# A nanobody against anaerobic ribonucleoside-triphosphate reductase-activating protein

Target, bacterial anaerobic ribonucleoside-triphosphate reductase-activating protein: MNGKKESVSIAGVKKHTTVNGPGVRYTVFMQGCEHGCKGCHNPETHDPDGGKTIPVKELIDDILATKYIDGVTLSGGDPLLQADQCRDIAEALKSKGLNIWLYSGFTFDEVIEGKAGEAAREVLNFIDVMVDGRFVESLLSEGHIWRGSSNQRLIDVKKSLDAGKIISFDDEFVL

Starting nanobody, numbered sequentially along the chain: EVQLVESGGGVVQPGGSLRLSCVASRILSDIPSMAWYRQTPGNQRDWLATIYSKGGTFYADSVKGRFTVSRDNAKNTVYLQMNSLRPEDTALYYCRDGSDDYWGQGTLVTVSS

A model of the two together, with the target as the first chain:
């Protein structure tokens, strides 16, 4: 594995949640964010030295042992600041058929262009839906499921990579 | 791991064309994405284009419409067709396996009259 890292820093997990993507999710809140968004919903995750460090294998094993989930959501601060770990987690989980959602302050375009690093581009190979974009308090979206602000997008990652252009995920069918 | 060998660079006049090749050491259809970059002395490598295993392509604005990335899985080769070349396209060109942090040695393109 490229740039292999055996440990990941997380703020925590929430098992069997319904507010972090479709269905019942195992949600991982990864530690560290450099975006500094005003009014951020998870400010406690911004300090890269906060949270706790656990083996990547331990997190994967805990997810795979968790019954009655429809998928996994990678969130928190910004998972792509730990892109090597994020890729390894996502690859392992996708190989077991799990649905994977990713929240990131980087846009899909920024990731494709390598602005979040090369490992982050690889993460896209294993993600079903990306919710991209920095939270913007003046664009707060209270009526949208899965978005904090209206500038953020739900992106069908596989369709987008296959087509060579951004294709939106149709969230009308998730309810 | 992947070893990558770029070729096809050379000297060309402004407005000319070149086709670069990148030969991969493993089966190209198993590599999720391949990308082209270029670098001038003293600068970071600039991303140019990415091609995904199912054929999707993305381009930097600076080359969109002039450069075309393509792949030939039977030859384990990715190509960069460069048209309407300009002096600012002079650089060392690299390909990269998007699933690994591995770079080729690069091939030099000089656009000069």

Every structure and outcome here was a computed prediction, not a laboratory measurement.

## Round 1: T57→A

Binder T57, in CDR2, grazed G164 in a target loop. Computationally, the binder carrying T57→A bound more favorably than the starting design and became the running best. Alanine made the same faint contact without threonine's hydroxyl or branching, so the contacts did not explain the gain.

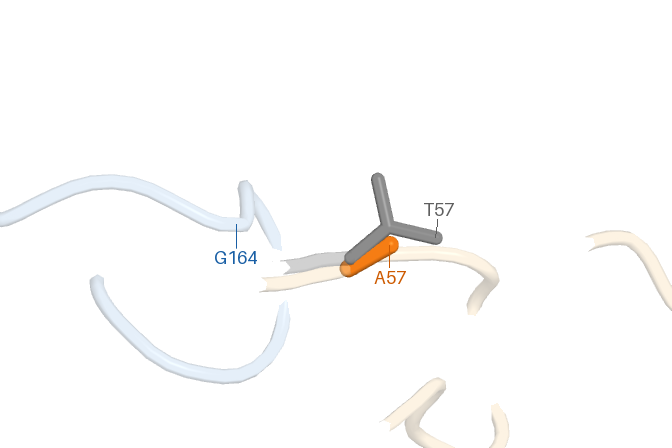
T57→A beside target G164, with the old side chain gray, the new one orange and target residues blue. These views use one predicted model apiece and draw its polar contacts as dashes; some don't hold up in repeat predictions, and the text doesn't count them.

## Round 2: G56→L + D100→H

Binder G56 formed a backbone-to-backbone hydrogen bond with target D162, while D100, in CDR3, brushed target E122. The pair brought a large predicted regression from the running best, with no reliable binding arrangement. Glycine allows backbone angles that are costly for other residues, so leucine may have distorted CDR2, although histidine could also have been responsible.

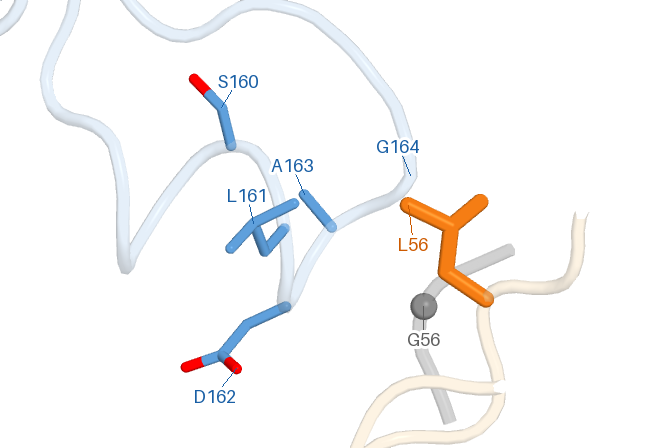
G56→L near target L161, D162 and G164.

## Round 3: Y52→F

The CDR2 residue Y52 rested against target I112 and L161, both hydrophobic. Modelling Y52→F suggested much poorer binding, and the swap was dropped. The variant could not be placed with confidence. Phenylalanine kept the ring and lacked only the hydroxyl, so the earlier contacts offered little explanation.

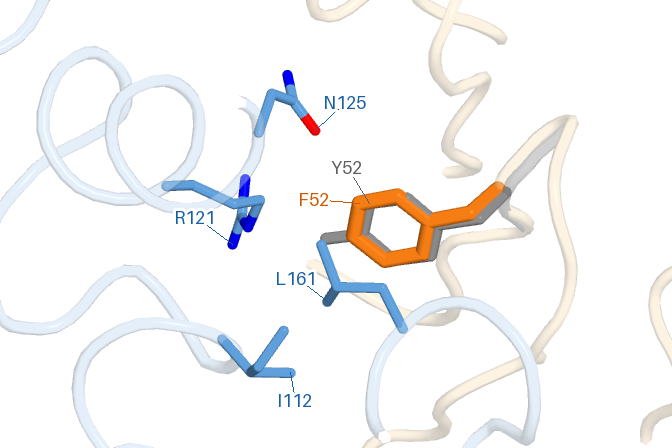
Y52→F among target I112, R121, N125 and L161.

## Round 4: S99→E + D100→K

Binder S99 and D100 both lay at the fringe of target E122. Computationally, the binder carrying these swaps bound far less favorably than the running best, and its position was unresolved. The new glutamate might have been repelled by target E122, but its effect could not be separated from the charge reversal next door.

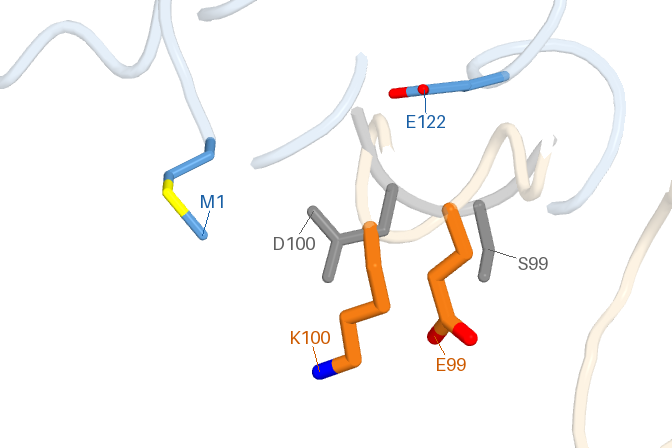
S99→E + D100→K near target M1 and E122.

## Round 5: S99→G + D101→N

In CDR3, S99 lightly touched target E122, and D101 had no lasting partner. The predicted result was an improvement on the running best, and both swaps were carried forward. G99 made no persistent contact, while N101 hydrogen-bonded to the backbone of target N2. That bond, or the removal of a negative charge near an acidic surface, may have helped; neither swap was tested alone.

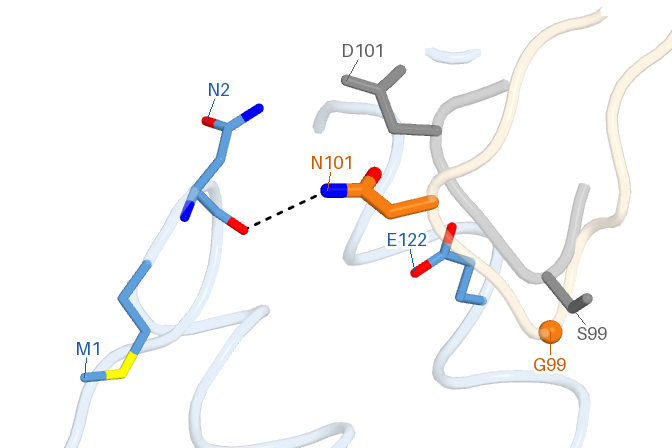
S99→G + D101→N with target M1, N2 and E122.

## Round 6: K54→R + G56→S

Binder K54 leaned on target D162 but also lay near the like charge of target K158. Binder G56 supplied the backbone bond to that same aspartate. Modelling the pair suggested much poorer binding than the running best, with no dependable complex. Arginine would have preserved any repulsion, and this second setback involving G56 hinted that the loop preferred glycine.

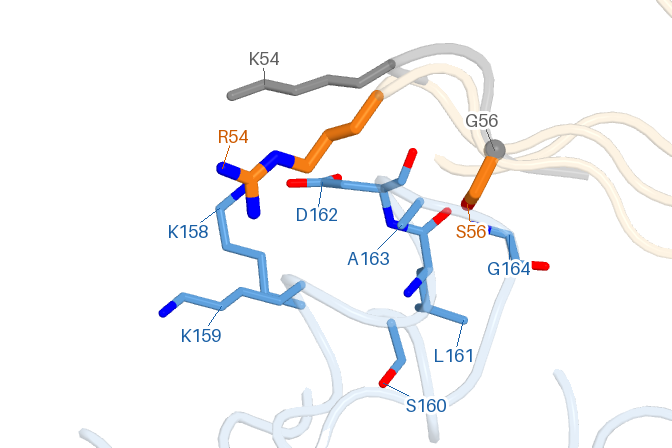
K54→R + G56→S near target K158, L161, D162 and G164.

## Round 7: P32→V + S33→L

In CDR1, P32 sat against target N125, which S33 only skimmed. Computationally, the binder carrying these swaps bound less favorably than the running best, and they were set aside.

V32 still met target N125, and L33 reached target R121 and E122. Binder T50 gained a hydrogen bond to target R121, while K54 lost its contact with target D162. The added contacts may not have repaid the cost of placing a hydrophobic leucine against charged residues, or of losing proline's stiffness.

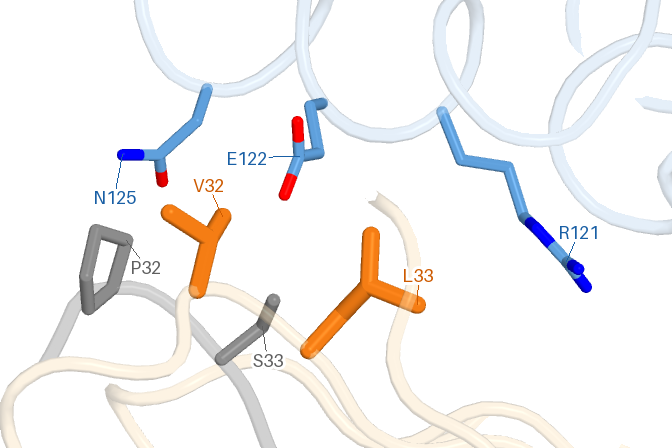
P32→V + S33→L beside target R121, E122 and N125.

## Round 8: R96→F + G98→T

Binder R96, in CDR3, formed a salt bridge with target E118, and G98 grazed target E122. The prediction was a steep regression from the running best, leaving the binder's placement uncertain. Phenylalanine could not replace arginine's positive charge, which was a likely cause, though threonine may also have crowded the loop.

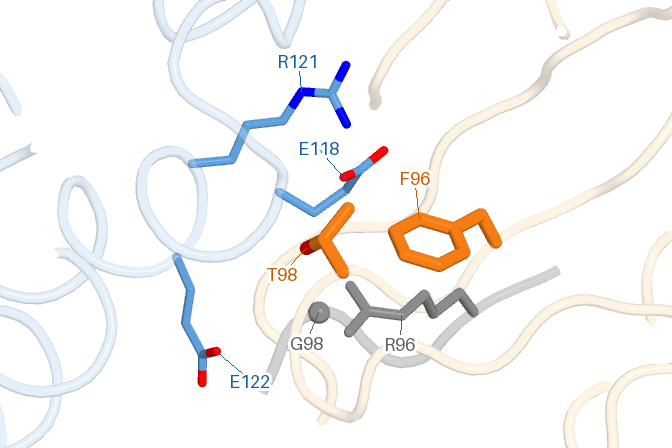
R96→F + G98→T near target E118, R121 and E122.

## Round 9: F58→G

The ring of binder F58, in CDR2, nestled among target F108, I112, L161, G164 and K165. Modelling F58→G suggested far weaker binding than the running best, and no credible arrangement emerged. This lone swap removed the whole side chain, probably leaving a largely hydrophobic patch uncovered and loosening the binder's backbone as well.

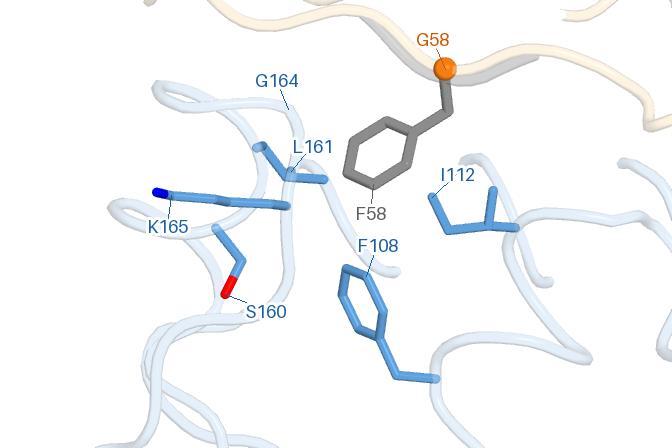
F58→G among target F108, I112, L161, G164 and K165.

## Round 10: S53→P + G99→Q

Neither S53 in CDR2 nor G99 in CDR3 had a stable contact with the target. Computationally, the binder carrying both swaps bound more favorably and became the running best.

P53 brushed target N125, and Q99 brushed target R87. Binder Y52 now also rested on target N125, while K54 left target D162. Proline may have held CDR2 in a useful shape, although glutamine could have shared the credit.

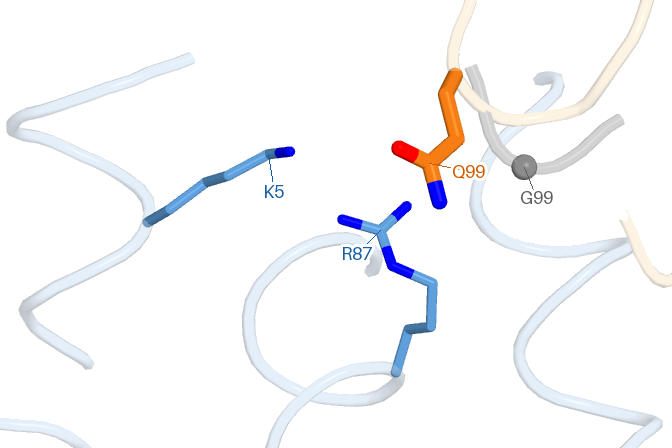
G99→Q near target K5 and R87.

## Round 11: A35→V + G98→K

Binder A35 just reached target R121, and G98 skirted target E118, A119 and E122. The predicted outcome was a regression from the running best, so neither swap was kept.

V35 pressed more fully on target R121, and binder K54 regained its contact with target D162. Despite its complementary charge, K98 only grazed the two glutamates and formed no salt bridge. Extra bulk at either position may have unsettled the fit.

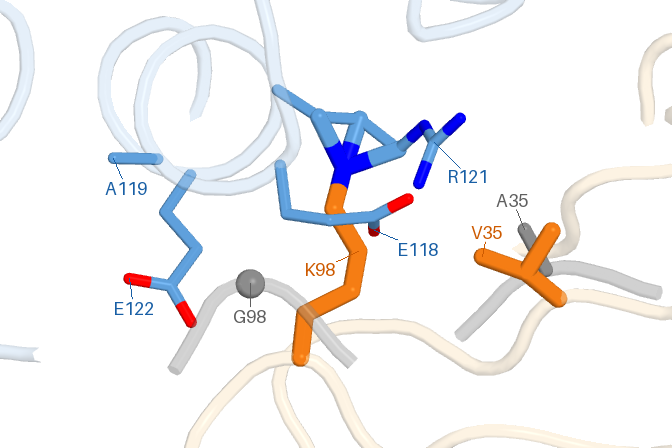
A35→V + G98→K beside target E118, A119, R121 and E122.

## Round 12: T50→V + Y52→F

Binder T50 hydrogen-bonded to the backbone of target I112 and lay against target R121. Binder Y52 contacted target I112, R121, N125 and L161, and hydrogen-bonded to the arginine's backbone. Modelling the pair suggested much poorer binding than the running best, with no trustworthy placement. Each swap preserved shape but removed a hydroxyl, so lost hydrogen bonding may have contributed.

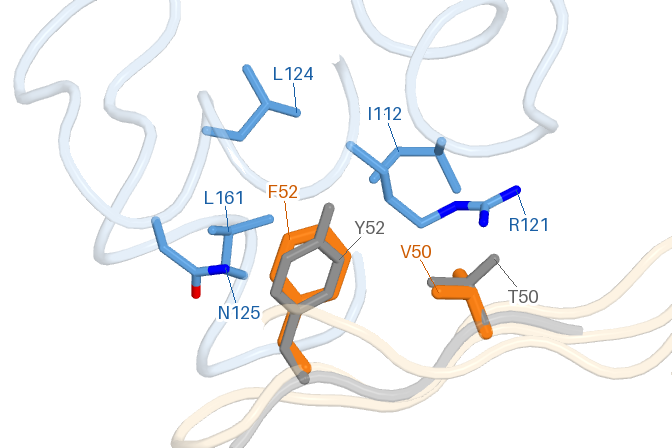
T50→V + Y52→F among target I112, R121, N125 and L161.

## Round 13: Y52→F

Here T50 stayed, and only binder Y52, with its packing and its bond to the backbone of target R121, was changed. Computationally, this binder bound far less favorably than the running best and again lacked a well-defined position. Y52→F was therefore enough to cause a large loss in this sequence background, leaving the effect of T50→V unknown.

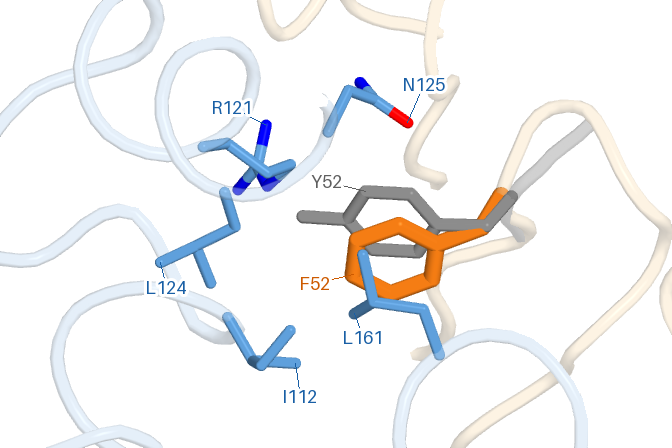
Y52→F with target I112, R121, L124, N125 and L161.

## Round 14: P32→R + T50→D + Y52→L + Q99→M

Binder P32 now rested on target E122, and Q99 grazed target R87. T50 and Y52 held their backbone bonds to target I112 and R121, respectively. The four swaps gave a severe predicted regression from the running best, and no convincing complex formed. Aspartate could not donate threonine's hydrogen bond, and leucine lacked a flat ring, but no single cause could be assigned.

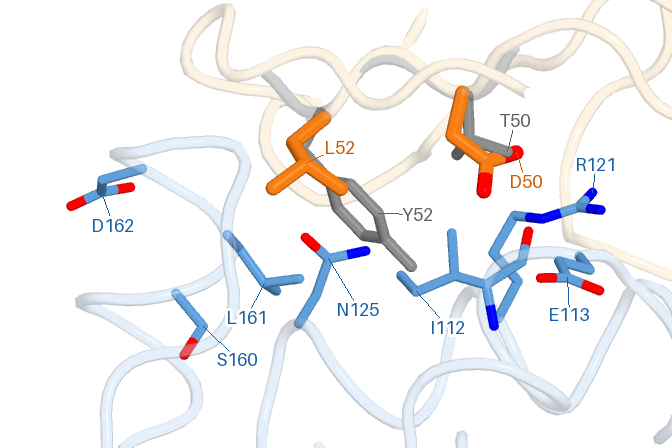
T50→D + Y52→L near target I112, R121, N125 and L161.

## Round 15: L28→I + D30→S + Y52→F + D100→N

Binder L28 and D30 in CDR1, like D100 in CDR3, had no regular target partners. Y52 still lay against target I112, R121, N125 and L161, bonded to the arginine's backbone. Modelling this combination suggested better binding, and it became the running best.

F52 kept the packing on target I112, R121 and L161 but gave up the hydrogen bond and the N125 contact. Binder P53 settled onto target N125, and framework Y37 onto target E118. The other three new residues remained without steady contacts.

Since Y52→F alone had fared so badly on the same parent, its companions evidently changed the result, and the hydroxyl was not indispensable. Removing two negative charges may have eased the approach to the target's glutamates, though the contacts did not establish this.

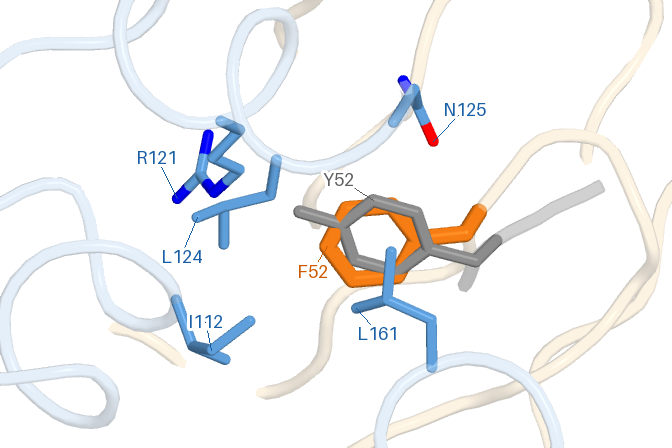
Y52→F amid target I112, R121, N125 and L161.

## Round 16: S30→N + S33→Y

Binder S30 had no settled contact, whereas S33 hydrogen-bonded to target E122 through both backbone and side chain. Computationally, the binder carrying these swaps bound far less favorably than the running best.

N30 found no partner. Y33 hydrogen-bonded to the backbone and side chain of target E118 and lay across target R121 and E122, while binder P32 gained contacts with target E122 and N125. However, serine's bonds were gone, binder Y37 lost its bond and packing with target E118, and P53 left target N125. The large ring probably displaced a better set of interactions than it supplied.

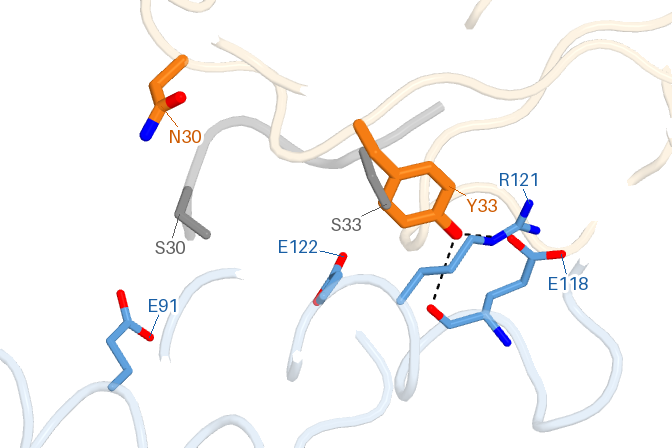
S30→N + S33→Y with target E118, R121 and E122.

## Round 17: I31→L + T50→I + A57→L + G98→N

Binder I31 had no consistent contact, and T50 hydrogen-bonded to target R121 and the backbone of target I112. A57 grazed target G164, while G98 skimmed target E118, A119 and E122. The predicted result was a large regression from the running best, with no reliable placement. Isoleucine could make neither of threonine's bonds, and two small residues had grown, so lost bonding and crowding were both plausible.

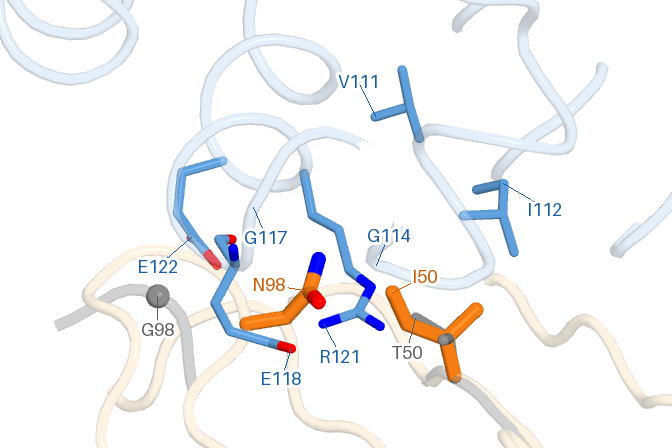
T50→I + G98→N near target I112, E118, R121 and E122.

## What the target favored

The overall best came from round 15 and was predicted to bind far better than the start, with a confidently modelled interface. It carried L28→I + D30→S + Y52→F + S53→P + T57→A + S99→Q + D100→N + D101→N.

Final nanobody: EVQLVESGGGVVQPGGSLRLSCVASRIISSIPSMAWYRQTPGNQRDWLATIFPKGGAFYADSVKGRFTVSRDNAKNTVYLQMNSLRPEDTALYYCRDGQNNYWGQGTLVTVSS

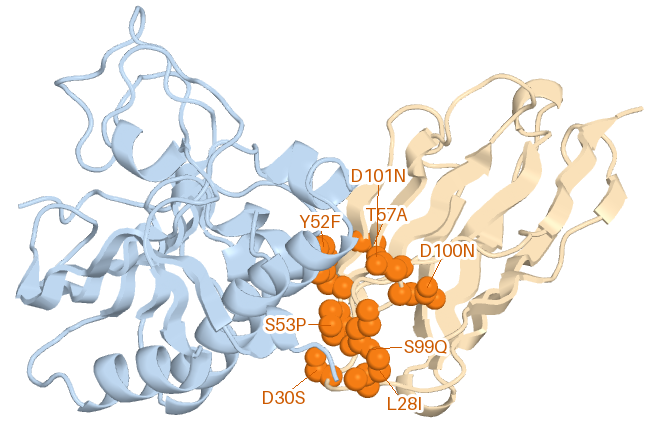
The whole final complex, with the target pale blue, the binder pale orange and side chains that differ from the start as orange spheres.

The predictions favored aromatic side chains over the target's hydrophobic patch. Binder F58 covered target F108, I112 and L161, and framework W47 rested on target I112 and E113. Position 52 also suited a ring, but phenylalanine replaced tyrosine successfully only alongside other swaps. Beside it, binder P53 met target N125.

The charged helical surface favored well-placed polar groups. Binder S33 bonded to target E122, T50 to target R121 and the I112 backbone, and Y37 to target E118 and R121. Binder R96 stayed against target E118, although its earlier salt bridge was absent from the final model. At the margins, the predictions favored alanine at binder position 57 and sequences with neutral residues replacing the aspartates at 30, 100 and 101.

The clearest things to avoid were stripping binder F58 of its ring and making Y52→F alone. Bulk at binder position 33 and replacements of T50, G56, R96 or G98 were also disfavored, though each was tested only in combination. Overall, the predictions favored preserving the existing fit over adding contacts with larger side chains.